# Reading a minibinder interface on ferrous iron transporter A

The binder covers a surface of ferrous iron transporter A, from Lactobacillaceae, made up of exposed strands, neighboring loops and the helices beside them. It is a 94-residue minibinder that lays its own strands along this surface. Every structure and every effect on binding described here comes from computation, not experiment.

Target: MKSLAESRQRGQYIILNVLGERSVARRLAEMGMIAGKKVTIISPSQDASGMMIYFQGQRLAISLDIAQRIVVRSVQEKAGKKLRSLSDLPKGESGLVRKMVGDRALRRRLLDMGLTNNTLIKINQVAPLGDPIELVVRGYKLSLRKRDASCILIEEV

Starting binder: GRRSRRFVFPPPRPDDDDDDDDVAVIIGEVRGSNGETRSFDFLVRVRDGEAVILERRADLAALVARVQADPDASDVELDAVLNADGELVVDVTQ

Backbone model:
């Protein structure tokens, strides 16, 4: 797990989590910097300096302290060793979409819903019988049947 | 007592792919005398080697407007200048 402060490559990153005291995390969330959103590193930190990033079309110069609170994953980073079915992910856990299985019609429907590669998915609620599963994707709630969720292979984060 | 910190940021525009005014939101944190962490944010325009702290403008992006509304920033004195290497140097005093 790597913070934005430790990220040395220019390019796009996905926010996995924002850490720290509630007041600072709330301020970052008010700016829209929440899990599932993308940031672009323009100038990484050098010699304990701050960083320059693009976020939602705006240049932000962030201090190293703030950057250390933002846990990220590069969109260029290769998938980890083990993928698991989204339907097996417990409530409160998150994963990055890596692969879809199933027939072409199902895969197209899931992609049309925005469940594309490198999308961060959090399990918000699971109905008492295990179906349906409510997800959070880029801040929005989305429900899937367990059968459909089982076709989405994720890297747990 | 007064507490002072210096932050150094890379230039707002490392590549020369846009010749409009360079505007950046500066976001950082300081530790207050009571030990609590406080954030600050402000808007800076860089033009012709000079950094100017801007007040909020209605024609700026909504993100910028929300950043300048942070009440914790009102307790902090900020000074921003460009050094000879084009880095943005920000001094924060509480």
């Amino acid at each position: 797990m790597k913070s934005l402060a430790e990220s040395r490559q220019r390019g796009q990153y996905i926010i996995l989590n924002v850490l720290g005291e509630r007041s600072v995390a709330r301020r970052l969330a008010e700016m829209g910097m929440i899990a599932g959103k993308k940031v672009t590193i323009i100038s990484p930190s050098q010699d304990a300096s701050g960083m320059m990033i693009y976020f939602q079309g705006q240049r932000l110069a962030i201090s190293l302290d703030i950057a250390q609170r933002i846990v990220v994953r590069s969109v260029q980073e290769k998938a980890g060793k083990k993928l698991r079915s989204l339907s097996d992910l417990p409530k409160g856990e998150s994963g990055l979409v890596r692969k879809m299985v199933g027939d072409r019609a199902l895969r197209r429907r899931l992609l049309d819903m925005g469940l594309t590669n490198n999308t961060l998915i959090k399990i918000n609620q699971v109905a008492p019988l295990g179906d349906p599963i409510e997800l959070v994707v880029r801040g929005y709630k989305l429900s899937l049947r367990k059968r459909d969720a089982s076709c989405i292979l994720i890297e747990e984060v | 007592g007064r507490r002072s910190r210096r932050f150094v940021f890379p230039p707002p525009r490392p590549d020369d792919d846009d010749d409009d005014d360079d505007v950046a939101v500066i976001i950082g944190e300081v530790r207050g005398s009571n030990g609590e962490t406080r954030s600050f944010d402000f808007l800076v325009r860089v033009r012709d080697g000079e950094a100017v702290i801007l007040e909020r403008r209605a024609d700026l992006a909504a993100l910028v407007a929300r950043v300048q509304a942070d009440p914790d920033a009102s307790d902090v004195e900020l000074d921003a200048v460009l050094n000879a290497d084009g880095e943005l140097v920000v001094d924060v005093t509480q």

Edits always refer to binder residues. Each variant is built from and compared with the current lead, initially the starting binder.

## 1. I26->V + A61->L

Binder I26, on the second strand, only grazes target A61, while the binder's own A61, in its helix, makes no lasting contact. Grafting these edits onto the starting binder improves its predicted grip, and the variant becomes the current lead.

Neither position gains a contact, although binder S39 now rests against target V24. A subtle repacking of the binder may be responsible.

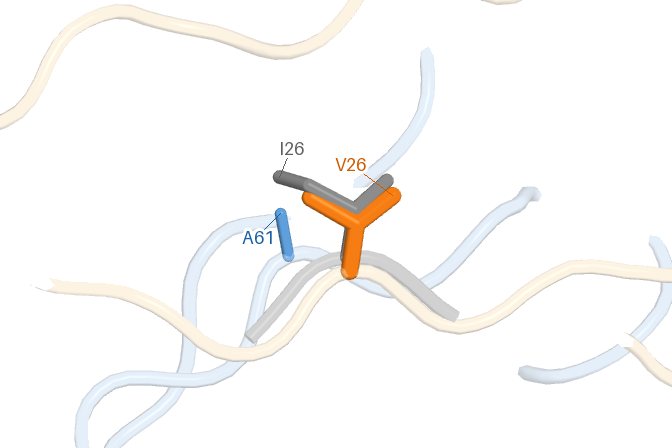
I26->V beside target A61, with the old side chain gray, the new one orange and target residues blue. Only one of the repeated predictions is pictured each time, with dashes for its possible hydrogen bonds; some don't hold up in repeat predictions, and the text doesn't count them.

## 2. F9->Y + R13->L + T37->V

Binder F9, on the first strand, lies against target G50, A61, I62 and S63. Loop residue R13 has no regular partner, and third-strand T37 hydrogen-bonds to target E21. With these edits in place, the binder is predicted to fall far short of the current lead.

Y9 loses target G50, V37 trades target E21 for a backbone hydrogen bond to S23, and L13 gains one to target R59. The S39 contact also disappears. Adding a hydroxyl at a snug site and removing one from a polar site could both be costly.

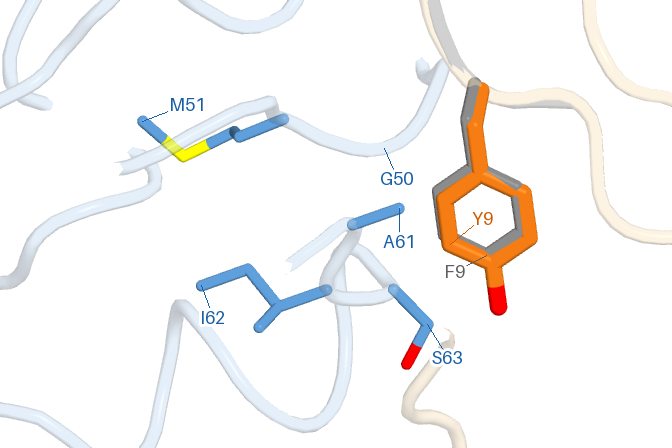
F9->Y with target G50, M51, A61, I62 and S63.

## 3. D21->W + I27->M + G28->Q

Binder D21 sits in a loop without steady contacts. On the second strand, I27 touches target M31, L60, I62 and I66 and pairs its backbone with A61 and S63, which G28 skims along with I66. These edits render the modelled binder far less sticky.

The binder shifts. W21 reaches target M52 and R59, and Q28 reaches S63, D65, I66 and R69, but M27 loses its backbone pairing, as does binder V25 with target R59. New side-chain contacts seem a poor exchange for strand pairing.

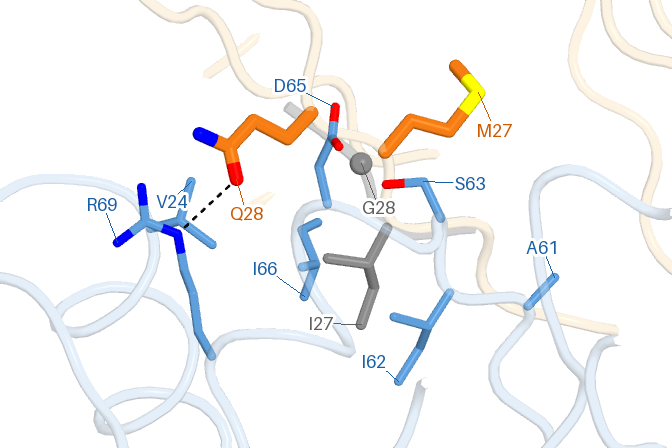
I27->M + G28->Q with target V24, A61, I62, S63, D65, I66 and R69.

## 4. E29->R + L61->F

Binder E29, on the second strand, lies against target D65 and I66 and forms a salt bridge with R69. Binder L61 has no stable contact. Predicted binding suffers badly.

No reliable bound arrangement emerges. Reversing the charge beside target R69 plausibly turns attraction into repulsion, though F61 could also disturb the binder's fold.

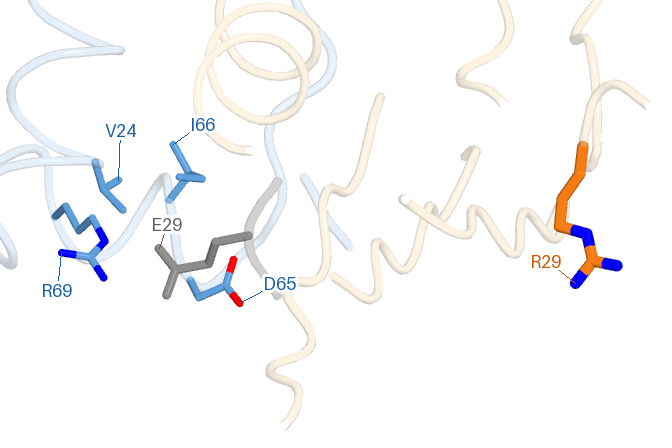
E29->R, overlaid on the earlier pose, with target V24, D65, I66 and R69.

## 5. R5->Y + A62->R

Binder R5, on the first strand, forms a salt bridge with target D65, while helical A62 has no regular partner. The variant is predicted to be much the weaker binder.

Y5 leans on target S63 and R62 finds no partner. In a shifted pose, binder R3 takes over the bridge to D65, while binder V8 and F9 lose target G50. R5 may help hold this strand in register.

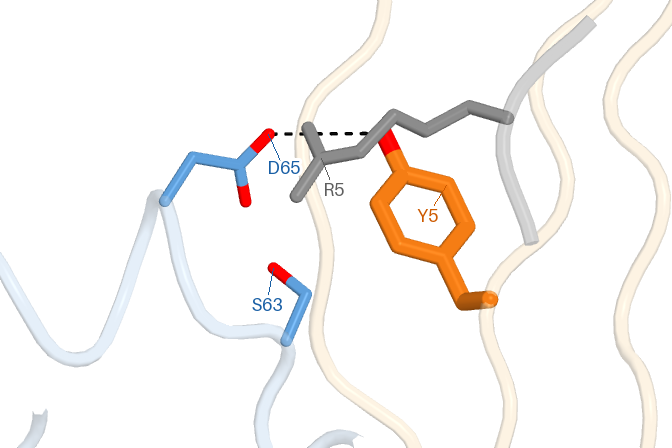
R5->Y with target S63 and D65, the old binder overlaid on the new pose.

## 6. F7->M + L63->F

First-strand F7 rests on target S63. Binder L63, in a loop, makes no steady contact in the current lead. Modeling suggests that the binder loses affinity with these edits.

M7 hardly reaches target S63, and F63 gains nothing. A flexible chain may cover this spot less well than a flat ring.

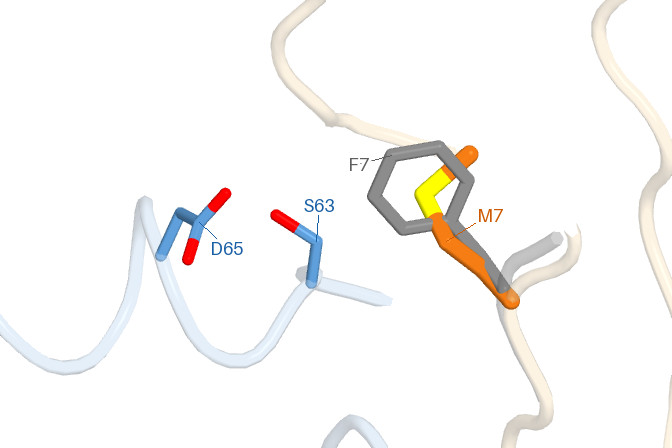
F7->M with target S63 and D65.

## 7. F7->Y + L63->M

The same positions change: F7, which covers target S63, and the unpartnered binder L63. Grafting on this pair loosens the predicted grip.

Y7 keeps the S63 contact, M63 makes none, and binder T37 adds a backbone hydrogen bond to target S23. The contacts do not explain the loss, but a ring at position 7 does not guarantee a match for the lead.

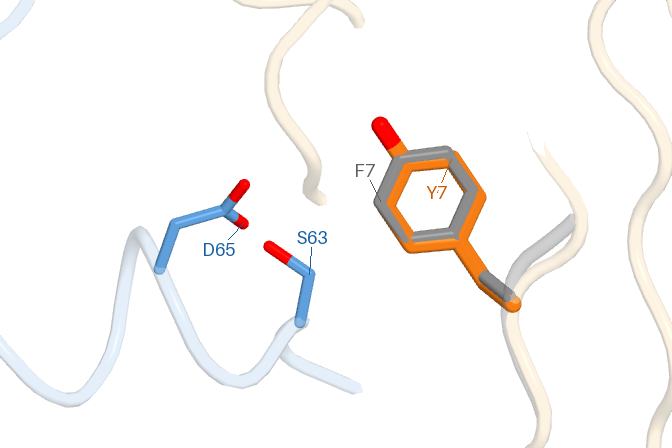
F7->Y with target S63 and D65.

## 8. D21->E + L63->A

Neither binder loop residue, D21 or L63, engages the target consistently. With both replaced, the modelled binder roughly matches the current lead, which is retained.

Binder E21 just brushes target R59, and A63 stays unengaged. This tolerance hints that position 7 drove the previous two losses, although larger residues at 63 may behave differently from alanine.

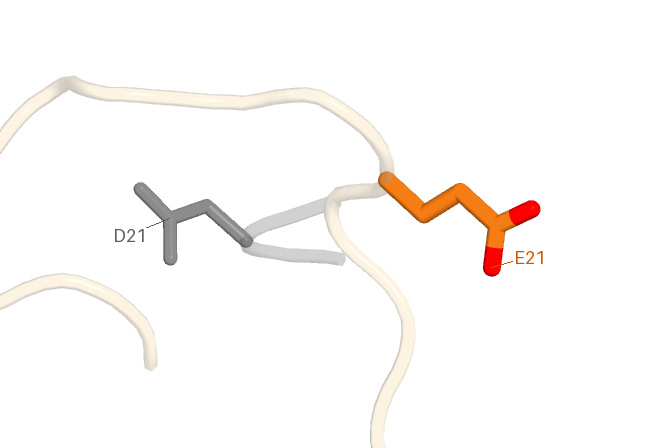
D21->E, with the old binder overlaid on the new pose and no target residue near enough to draw.

## 9. F7->R + P10->Y + I27->N

Binder F7 covers target S63, loop residue P10 nestles against target S43, G50 and M51, and I27 contacts the nonpolar patch around target M31. The edits make the binder far less sticky in the prediction.

The model cannot place it with confidence. Two nonpolar side chains become charged or polar and a compact proline becomes bulky, so blame cannot be apportioned.

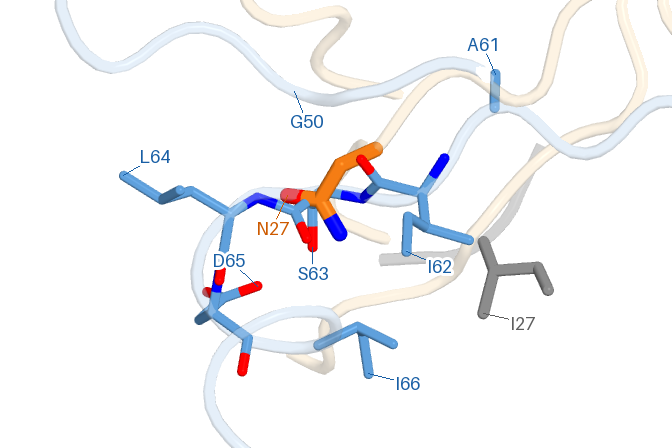
I27->N, overlaid on the earlier pose, with target G50 and A61 through I66.

## 10. V8->L + P10->Y + D22->Q

First-strand V8 shares a backbone hydrogen bond with target G50, which P10 also touches. Binder loop residue D22 grazes target R59. Computed binding drops sharply.

Again there is no trustworthy pose. P10->Y is common to this variant and the last, suggesting that tyrosine fits poorly where proline sat.

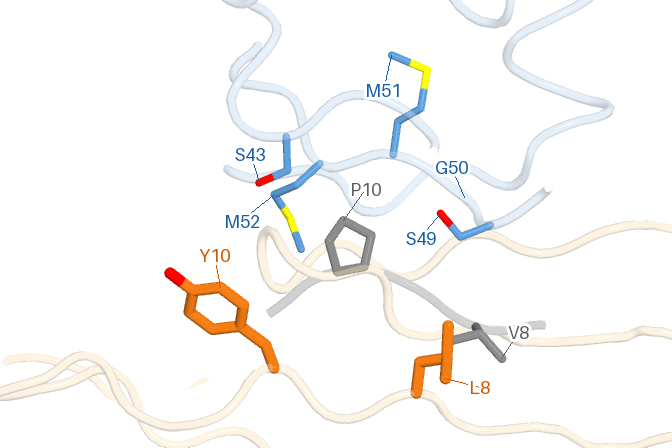
P10->Y + V8->L, overlaid on the earlier pose, with target S43, S49, G50, M51 and M52.

## 11. I27->M + T37->R

Binder I27 combines nonpolar contacts with strand pairing, and T37 hydrogen-bonds to target E21. This variant is the weaker binder in the model.

M27 keeps the pairing this time, but touches target R27 and L28 in place of L60 and I62. R37 loses the E21 bonds and approaches target R69. Either the longer methionine or the facing positive charges could account for the decline.

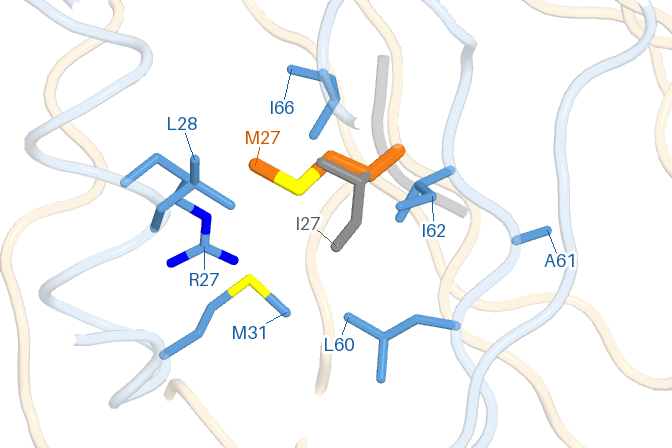
I27->M with target R27, L28, M31, L60, A61, I62 and I66.

## 12. A24->L + S39->F + L82->V

Second-strand A24 touches target R59, third-strand S39 touches target V24, and fifth-strand L82 has no persistent contact. Modeling suggests a gain in affinity, and all three edits pass into the current lead.

L24 stays against target R59, binder V26 settles onto target A61, and V82 remains unengaged. F39 now spans target R27, L28 and I66. A broad ring suits such greasy helical surface and is a likely contributor, though it is not tested alone.

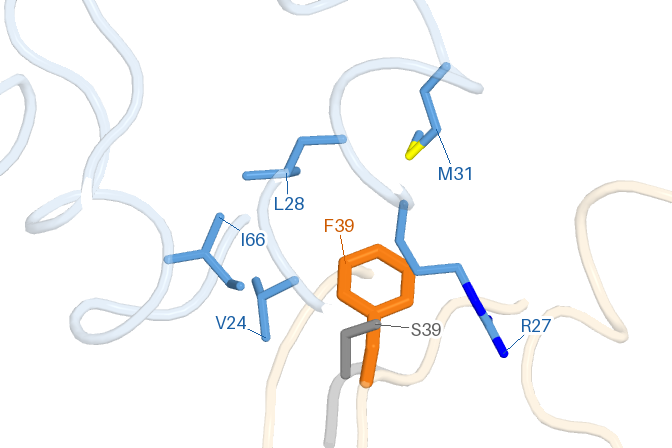
S39->F with target V24, R27, L28, M31 and I66.

## 13. F9->I + P10->I

Binder F9 and P10 together cover target S43, G50, M51 and A61 through S63. Grafting in two isoleucines greatly loosens the predicted grip.

No dependable pose is found. Isoleucine is nonpolar too, so shape probably matters: it offers neither a flat ring nor proline's constrained backbone.

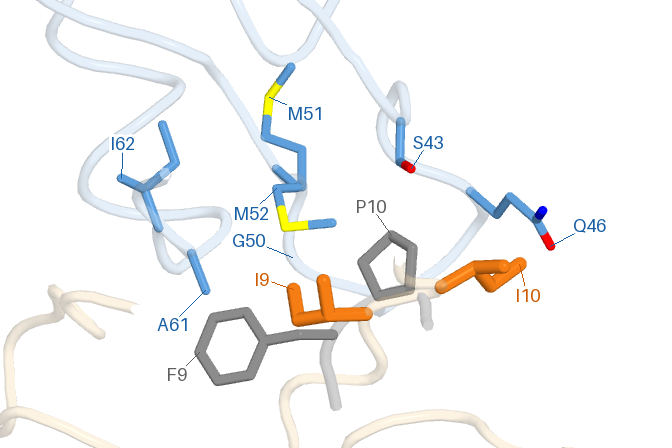
F9->I + P10->I with target S43, Q46, G50, M51, M52, A61 and I62.

## 14. P10->E + E29->V + F39->L

Binder P10 sits against the target's G50 loop, E29 bridges to target R69, and F39 covers target R27, L28 and I66. With these edits, the binder is expected to trail the current lead by a wide margin.

E10 only skims the surface, V29 touches target V24, D65 and I66 but cannot form the bridge, and L39 retains only R27. Binder D22 also loses a salt bridge to target R59. Several losses probably add up.

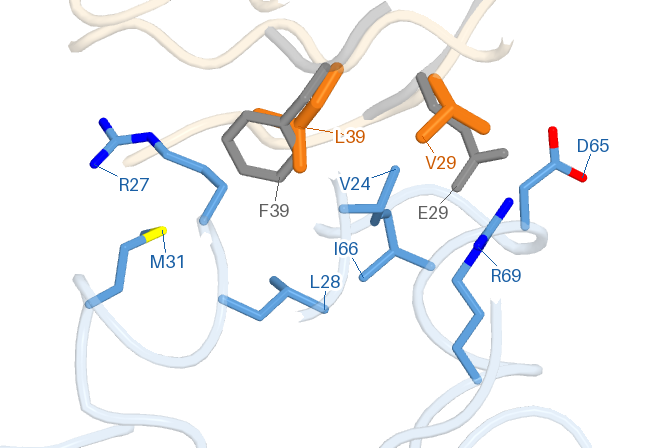
E29->V + F39->L with target V24, R27, L28, M31, D65, I66 and R69.

## 15. V8->S + P10->S + I27->L

Binder V8 bonds to target G50, P10 fits against S43, G50 and M51, and I27 now touches M31, I62 and I66. The edits leave the modelled binder much less sticky.

S8 and L27 preserve their predecessors' contacts, whereas S10 makes only glancing ones. Losing proline is therefore the likeliest cause.

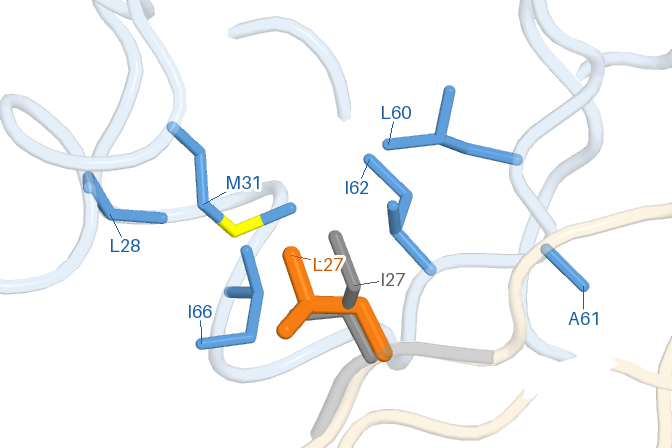
I27->L with target L28, M31, L60, A61, I62 and I66.

## 16. I27->A + V64->P

Binder I27 contacts target M31, I62 and I66 and pairs with A61 and S63. Loop residue V64 has no steady partner. Predicted binding improves, and the variant becomes the current lead.

A27 gives up the side-chain contacts but keeps the backbone pairing. Binder V25 gains target Q58 and L60, while V26 loses A61. A smaller side chain may let the strand seat better, or P64, still without contacts, may stiffen its loop.

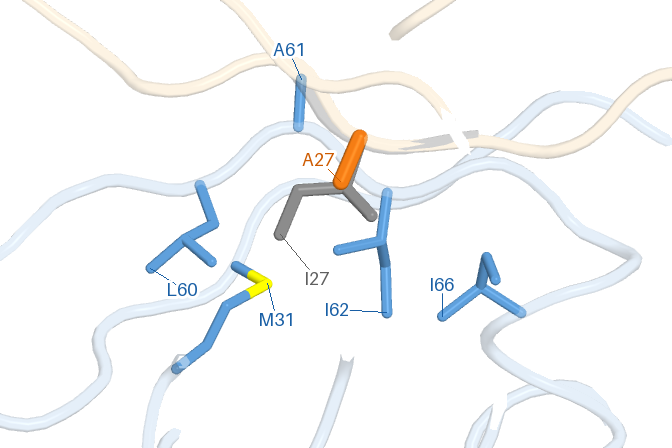
I27->A with target M31, L60, A61, I62 and I66.

## What this target wants from a binder

The best design carries I26->V + A61->L, A24->L + S39->F + L82->V, and I27->A + V64->P. It has a confidently modelled interface and is predicted to bind far better than the start.

Final binder: GRRSRRFVFPPPRPDDDDDDDDVLVVAGEVRGSNGETRFFDFLVRVRDGEAVILERRADLLALPARVQADPDASDVELDAVVNADGELVVDVTQ

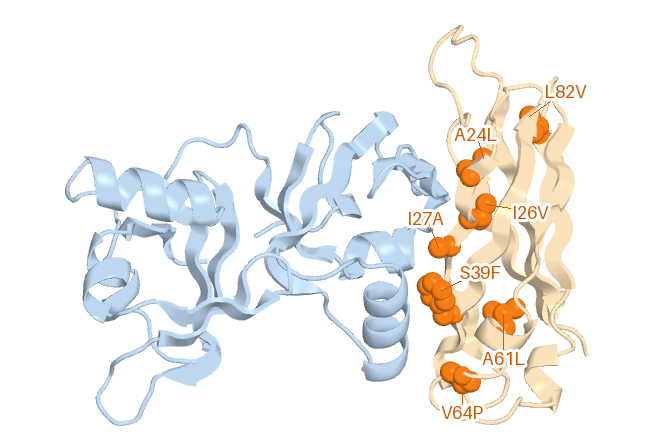
The final complex, with the target pale blue, the binder pale orange and side chains that differ from the start as orange spheres.

The predictions favor preserving backbone pairing: binder V8 with target G50, and binder positions 25 and 27 with target R59, A61 and S63. Position 27 does not need bulk, since alanine serves in the final design.

They also favor phenylalanines at binder positions 7 and 9 around target S63, proline at 10 against the G50 loop, leucine at 24 over target M52, R59 and A61, and an aromatic ring at 39 against target R27, M31 and I66. Among polar contacts, they favor binder R5 opposite target D65, E29 opposite R69, and T37 hydrogen-bonded to E21.

The changes to avoid are replacing P10, bringing positive charge near target R69, and trading strand pairing for extra side-chain contacts. Because the edits come in groups, each single-residue preference remains an inference.